The target is a homeobox domain-containing protein from Rotaria, or possibly one domain of it.

Target sequence: MVHEDFIWQFFAERAAQFVQVEKNFTNEQIQYLRQYYTTNKCPGIDEIEEIANHLNINGIIYQINLLNWFCGALIAELAVEQRRYEAKITAA

Starting minibinder sequence: MSPEEAYVEAIKALLRVQLLAVISDDEDEFRRAAREARRRLDDVARSALEDADRDPDPDRSRRHKELIRAWHRQHMRAVDDAEAEFRARMNQ

Co-folded model of the target and the binder:
Amino acid sequence: MVHEDFIWQFFAERAAQFVQVEKNFTNEQIQYLRQYYTTNKCPGIDEIEEIANHLNINGIIYQINLLNWFCGALIAELAVEQRRYEAKITAA
Amino acid sequence: MSPEEAYVEAIKALLRVQLLAVISDDEDEFRRAAREARRRLDDVARSALEDADRDPDPDRSRRHKELIRAWHRQHMRAVDDAEAEFRARMNQ
Repeated sequence: MVHEDFIWQFFAERAAQFVQVEKNFTNEQIQYLRQYYTTNKCPGIDEIEEIANHLNINGIIYQINLLNWFCGALIAELAVEQRRYEAKITAA
Repeated sequence: MSPEEAYVEAIKALLRVQLLAVISDDEDEFRRAAREARRRLDDVARSALEDADRDPDPDRSRRHKELIRAWHRQHMRAVDDAEAEFRARMNQ
């Protein structure tokens, strides 16, 4: 009997996890990443290295943090899409 | 399927496994979802590793492979954690 309330809670928890990922970055870095995301949601490894260079971030751990940021942004977008879908079918 | 589409589908498959771990009572459904997510994550990593192998700069190739393997390891661990959560819940 699991339903939309559990689905909303699940996505809310994923969004909270994304906030934790964003704490690895300054507000200015996040603004850059959000702008980048609007043009390329799935940067490849070459592009992650370019982004890291732009942000003056060095080392594999920070590049992993970038990958985690883009994965989290995608999950957040998918959560918004799921919320719209759930609102649509419950209104019918 | 484009590499971007393959990446998005892999992340959707992972998200589904994580959701099913907390809401599903159907072990066969869960196992199929976990198998699909692992397959998609493996395919994304394999394609990215093949691209990195074609890089003529050996230092760049090595750095990119390290990042891809770290990404893959993290996402496979996420599937493993979902499986552990599912199993623990089914044993309650």

Nothing here has been tested at the bench: all structures and all effects on binding are a model's predictions.

## Variant 1

Problem: Y7->F. In the binder's first helix, Y7 rests against target C42 and L74. Does its hydroxyl matter?

Solution: The variant is a poorer predicted binder, and the starting sequence remains the working design. The model cannot place the variant reliably on the target. Since phenylalanine keeps the ring, the hydroxyl probably contributes something, although the contacts reveal no hydrogen-bond partner for it.

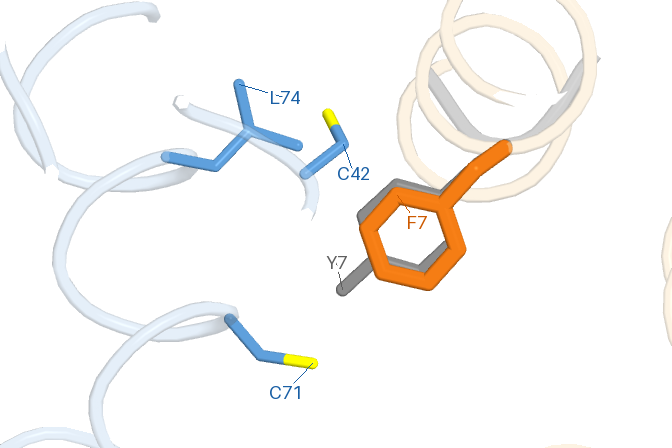
Y7->F near target C42, C71 and L74, with the old side chain in gray, the new one in orange and target residues in blue. Dashes in these pictures mark polar contacts in a single prediction; the text counts only contacts that most of the models share.

## Variant 2

Problem: L15->D. Binder L15, also in the first helix, touches target F10 and L78. How does aspartate fare here?

Solution: It underperforms in silico and is dropped. No dependable bound structure emerges. A likely reason is that a short, charged side chain covers these hydrophobic neighbors poorly and must give up water to sit between them.

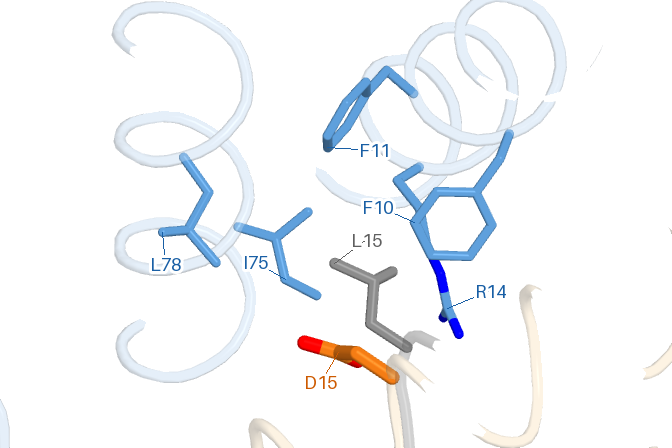
L15->D with target F10, F11, R14, I75 and L78.

## Variant 3

Problem: E66->R. In the binder's third helix, E66 lies against target I60. What does reversing its charge do?

Solution: The prediction is essentially unchanged, so the working design keeps E66. Arginine still meets I60, while elsewhere the hydrogen bond from binder Q18 to target R14 disappears. The contact at position 66 probably uses the side chain's carbon stem, which both residues provide, leaving the charge unimportant.

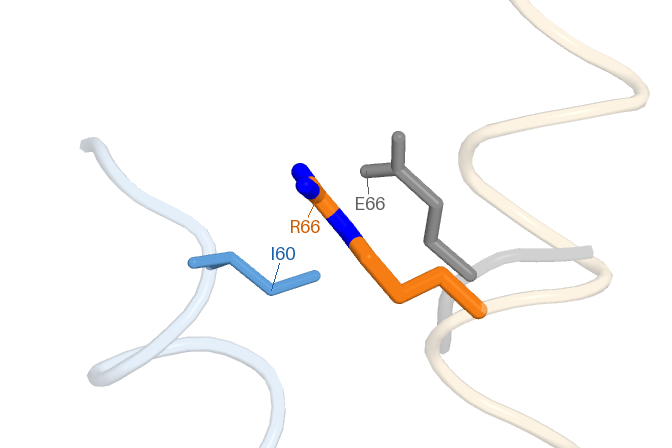
E66->R beside target I60.

## Variant 4

Problem: L19->I. Binder L19, in the first helix, contacts target I7 and F10. What follows from moving its branch closer to the backbone?

Solution: The two designs come out about level, and L19 stays. I19 keeps F10 and exchanges I7 for target Q82, while binder I23 picks up the contact with I7. The same hydrophobic patch remains covered, which may explain the tie.

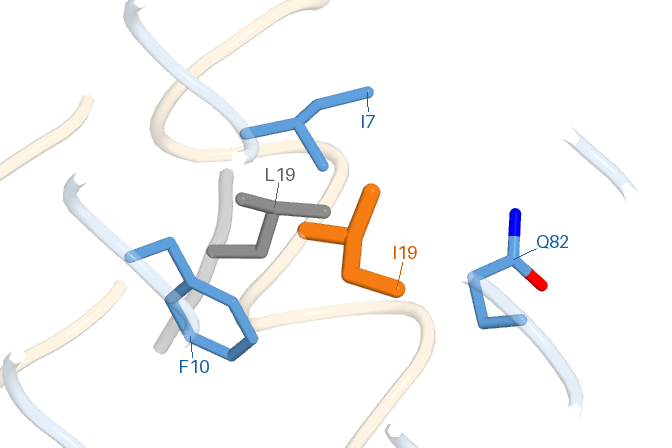
L19->I with target I7, F10 and Q82.

## Variant 5

Problem: Q18->K + Q74->K. Binder Q18, in the first helix, leans on target F10 and hydrogen-bonds to R14. Binder Q74, in the third, only grazes target I64 and N68. What is the effect of two lysines?

Solution: The pair is computed to be unfavorable and is set aside. Its placement on the target is uncertain. Lysine cannot accept a hydrogen bond from R14 and could repel it, but the second substitution may share the blame.

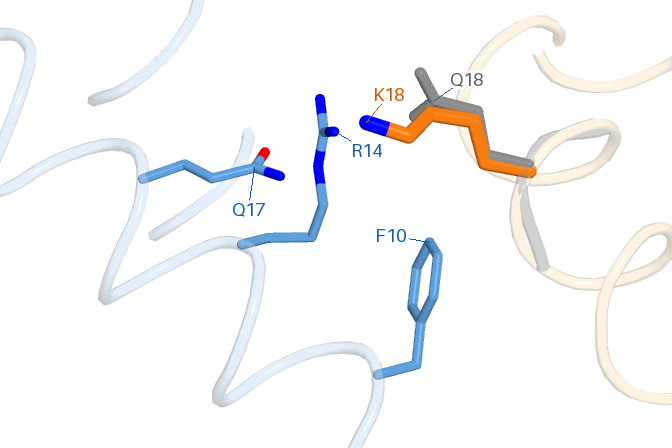
Q18->K near target F10, R14 and Q17, with the variant overlaid on the earlier design's pose.

## Variant 6

Problem: Y7->F + L67->W. Binder Y7 touches target C42 and L74. Binder L67, in the third helix, nestles among target I45, Q63, I64 and L67. How does this pair compare with the working design?

Solution: It comes out behind in the prediction and is not kept. The model finds no convincing way to dock it. Tryptophan may crowd the space that leucine fills, but Y7->F is already unfavorable alone and could account for the result.

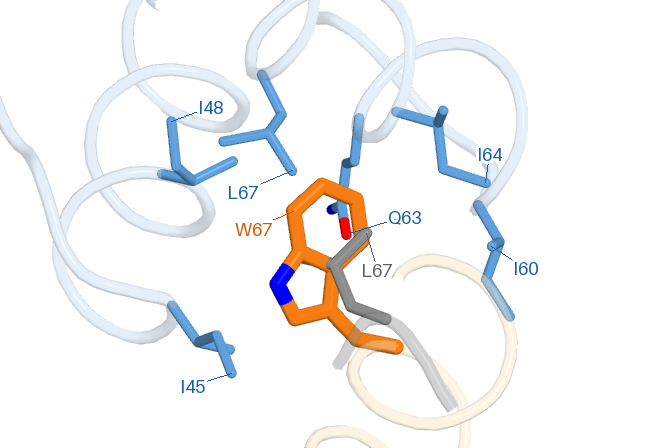
L67->W among target I45, I48, I60, Q63, I64 and L67.

## Variant 7

Problem: Q18->S. Binder Q18 contacts target F10 and hydrogen-bonds to R14. What happens with a smaller polar residue?

Solution: Serine makes a poorer predicted binder, so Q18 stays. The bound arrangement is no longer well defined. Serine is probably too short to cover F10 or reach R14. The hydrogen bond is unlikely to be the whole story, because variant 3 loses it without a penalty.

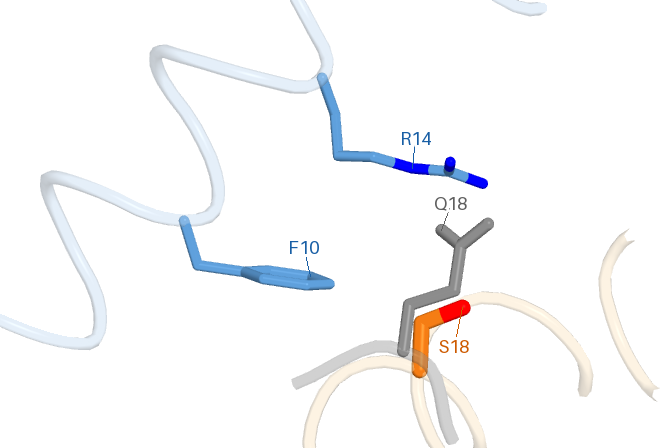
Q18->S facing target F10 and R14.

## Variant 8

Problem: H64->N + L67->F. In the third helix, binder H64 sits against target I45 and D46 and hydrogen-bonds to D46 and E49. Binder L67 meets target I45, Q63, I64 and L67. What does changing both do?

Solution: The variant underperforms in silico, leaving the working design as it is. No trustworthy complex is obtained. Asparagine may fail to reproduce histidine's reach toward the acidic residues, and a rigid phenyl ring may fit less well than leucine. These effects cannot be separated.

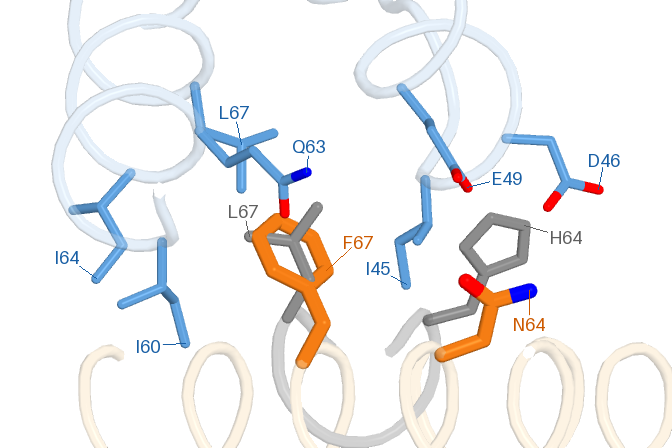
H64->N + L67->F with target I45, D46, E49, I60, Q63, I64 and L67.

## Variant 9

Problem: K12->Y + Q18->W. Along the first helix, binder K12 touches target L78, and binder Q18 engages target F10 and R14. How do two aromatic residues fare?

Solution: Together they are computed to be unfavorable, and neither is adopted. The model is unsure where this binder sits. Tryptophan lacks glutamine's hydrogen-bond acceptor, and either ring could be too bulky, but neither substitution is tested alone.

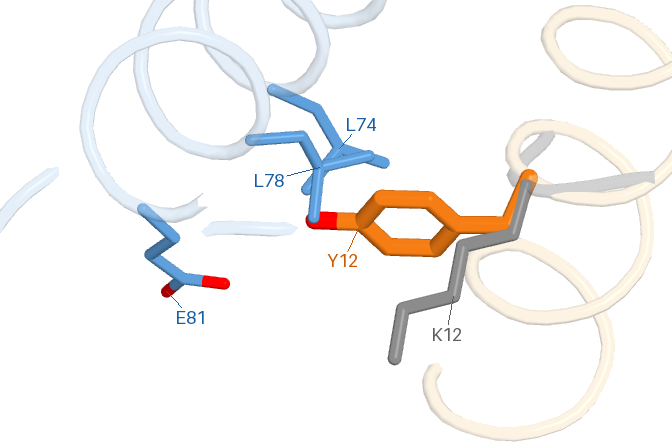
K12->Y near target L74, L78 and E81, with the variant superimposed on the earlier design's pose.

## Variant 10

Problem: L15->I + L67->N. Binder L15 contacts target F10 and L78, while binder L67 lies among target I45, Q63, I64 and L67. What is the result of replacing both leucines?

Solution: The variant falls behind in the prediction, and both leucines stay. It has no reliable docked position. Asparagine puts a polar amide in largely hydrophobic surroundings, a plausible cost. Isoleucine's different shape at position 15 may also contribute.

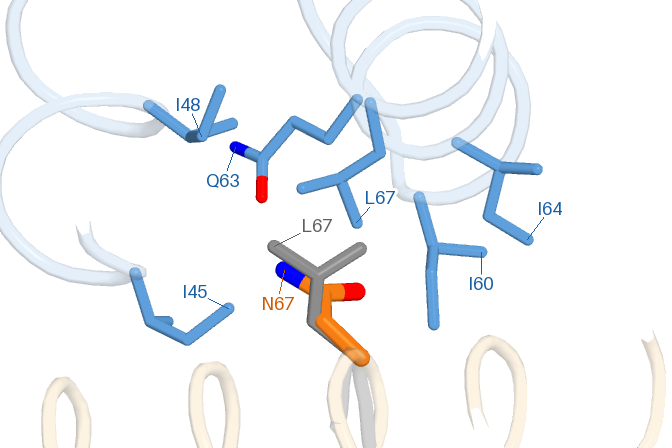
L67->N among target I45, I48, I60, Q63, I64 and L67, with the variant placed on the earlier design's pose.

## Variant 11

Problem: L15->Y. Binder L15 lies between target F10 and L78. What does a larger, aromatic side chain do here?

Solution: This is a poorer predicted binder and is discarded. The model does not settle on a binding mode. Taken with the aspartate and isoleucine variants, the result suggests that the site prefers leucine's particular size and shape as well as its hydrophobicity.

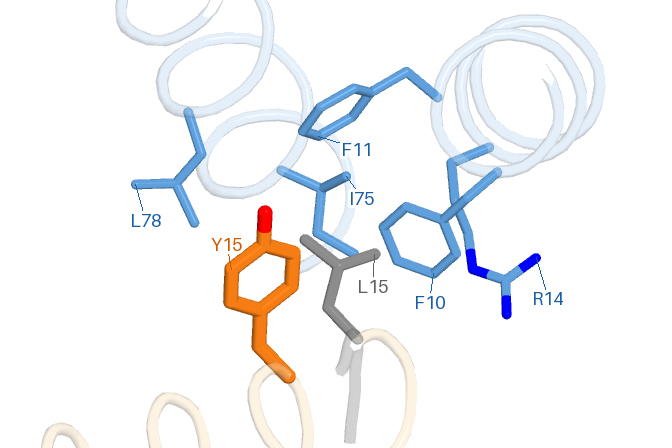
L15->Y with target F10, F11, R14, I75 and L78.

## Variant 12

Problem: H75->K. Binder H75, in the third helix, only brushes target C71. How does lysine compare?

Solution: It outperforms histidine in silico by a large margin, and the variant becomes the working design. K75 makes just glancing contact with target N68 and C71. Elsewhere, binder L15 shifts from target L78 to I75. A flexible lysine may let the binder settle differently, but these modest contact changes do not explain so large a gain.

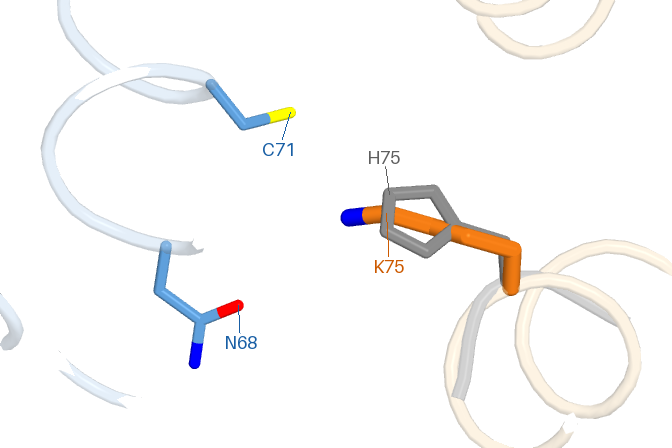
H75->K beside target N68 and C71.

## Variant 13

Problem: L19->I + V22->R. In the working design's first helix, L19 touches target I7 and F10, while V22 has no consistent target partner. What does this combination do?

Solution: It is a better predicted binder, and both substitutions are carried forward. I19 keeps F10. R22 also lies against F10 and forms a salt bridge with target E13, despite being close to the positive target R14. Arginine's long stem and charged tip seem suited to an aromatic ring beside an acid. L19->I is neutral in variant 4, which points toward R22, though that comparison predates K75.

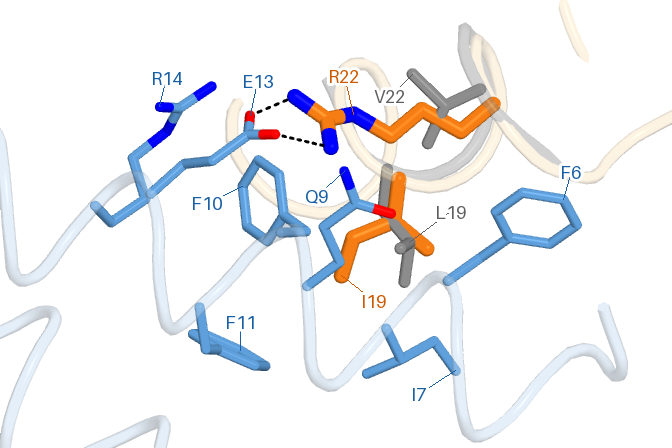
L19->I + V22->R with target F6, I7, Q9, F10, F11, E13 and R14.

## Variant 14

Problem: R22->K + I23->T. Binder R22 contacts target F10, pairs with E13 and sits near R14. Its neighbor I23 touches target H3 and F6. How do lysine and threonine perform?

Solution: The variant comes out far behind in the prediction, so R22 and I23 remain. K22 retains F10 and the E13 salt bridge and is no longer close to R14, while T23 still meets H3 and F6. The contacts therefore do not account for the drop. Losing arginine's flat guanidinium group or isoleucine's hydrophobic bulk could each matter.

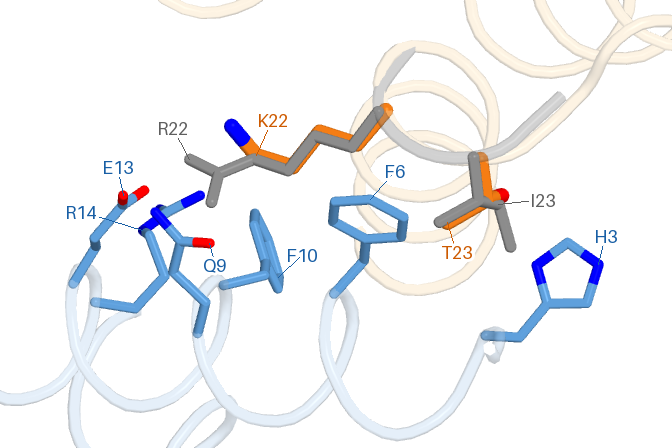
R22->K + I23->T with target H3, F6, Q9, F10, E13 and R14.

## Variant 15

Problem: R63->T. Binder R63, in the third helix, forms a salt bridge with target E49. What does threonine do in its place?

Solution: The substitution is computed to be unfavorable and is not retained. T63 makes no lasting contact with the target. Short and uncharged, it cannot replace the salt bridge, which is the likely source of the loss.

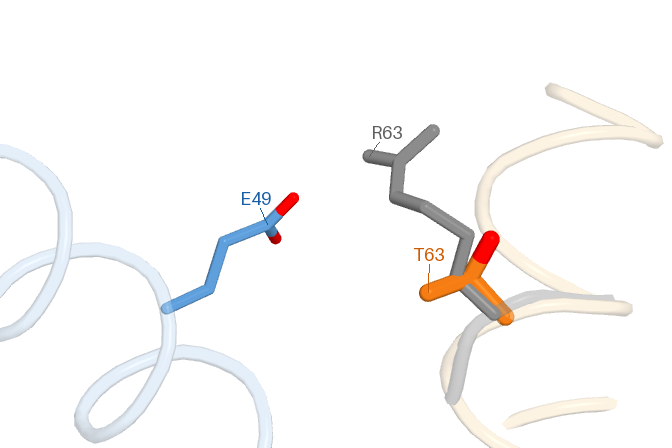
R63->T opposite target E49.

## Variant 16

Problem: Q18->I + Q74->V. In the working design, Q18 rests on target F10, and Q74 now hydrogen-bonds to target N68. What happens when both become hydrophobic?

Solution: The result is a much poorer predicted binder, and the glutamines stay. The model cannot dock it with any certainty. Valine cannot make the bond to N68, and both new residues branch near the backbone, which suits helices less well. Either substitution could be responsible, although every variant that replaces Q18 fares worse.

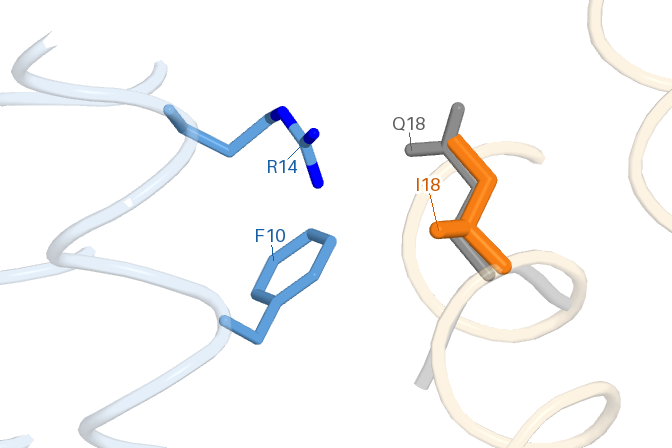
Q18->I near target F10 and R14.

## Variant 17

Problem: K12->F + A70->D. Binder K12 touches target L78, and binder A70, in the third helix, touches target I64. How does this pair fare?

Solution: It underperforms badly in silico, and the working design is unchanged. No credible bound position is found. Aspartate would press a charge against hydrophobic I64, and phenylalanine may fit poorly where a flexible lysine lies. The share due to each is unknown.

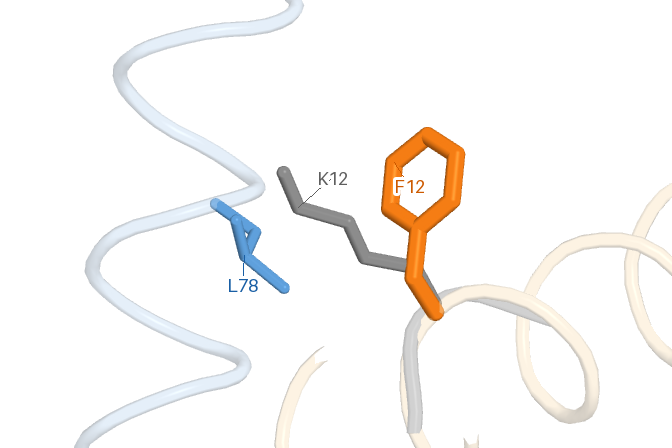
K12->F beside target L78, with the variant overlaid on the earlier design's pose.

## Variant 18

Problem: D55->S + A70->L. Binder D55 lies in a loop and has no persistent target contact in the working design. Binder A70 meets target I64. What is the effect of serine and leucine?

Solution: The variant comes out ahead in the prediction and becomes the working design. L70 reaches both target I60 and I64, S55 stays clear of the target, and binder Q74 loses its hydrogen bond to target N68. Wider hydrophobic coverage is a plausible reason for the gain. Removing the charge at 55, which lies near target D46 in the starting design, might also help.

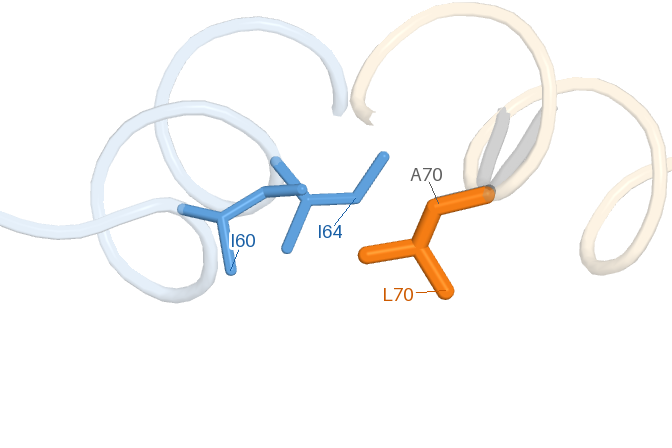
A70->L against target I60 and I64.

## What the predictions favor

The best design overall is variant 18, which carries L19->I + V22->R + D55->S + A70->L + H75->K. It is a far better predicted binder than the starting design, and its interface is modelled with confidence.

Final sequence: MSPEEAYVEAIKALLRVQILARISDDEDEFRRAAREARRRLDDVARSALEDADRSPDPDRSRRHKELIRLWHRQKMRAVDDAEAEFRARMNQ

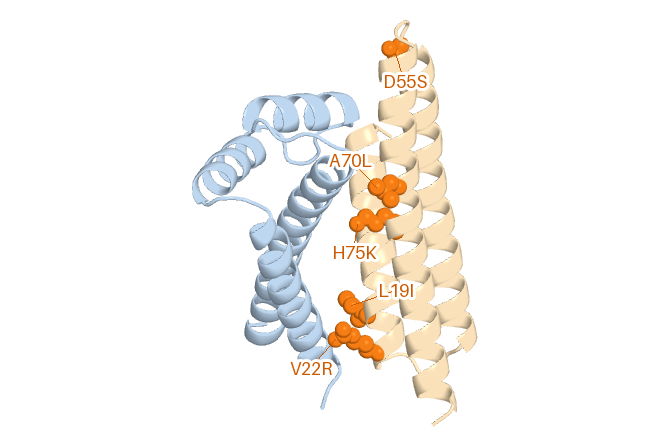
The whole final complex, with the target in pale blue, the binder in pale orange and side chains that differ from the start as orange spheres.

On the binder's first helix, the predictions favor surrounding target F10 with leucine at 15, glutamine at 18, leucine or isoleucine at 19, and arginine at 22, which also pairs with target E13. Binder I23 extends this patch to target H3 and F6. Toward the other end of the helix, tyrosine is preferred at 7 beside target C42, while binder I11 and K12 cover target L74 and L78.

On the third helix, they favor aliphatic side chains against the target's isoleucines: binder L67 and I68 against I45, and L70 against I60 and I64. The acidic target E49 is met by binder R60, R63 and H64, with the arginine at 63 supported by a single substitution. Position 66 tolerates either charge. Lysine at 75 gives the one large predicted gain, despite hardly touching the target.

The predictions argue against aspartate or tyrosine at binder position 15, removing the hydroxyl at 7, and short side chains at 18 or 63. Paired substitutions add less certain warnings against aromatics at 12, aromatics or asparagine at 67, aspartate at 70, and changing R22 and I23 together to lysine and threonine.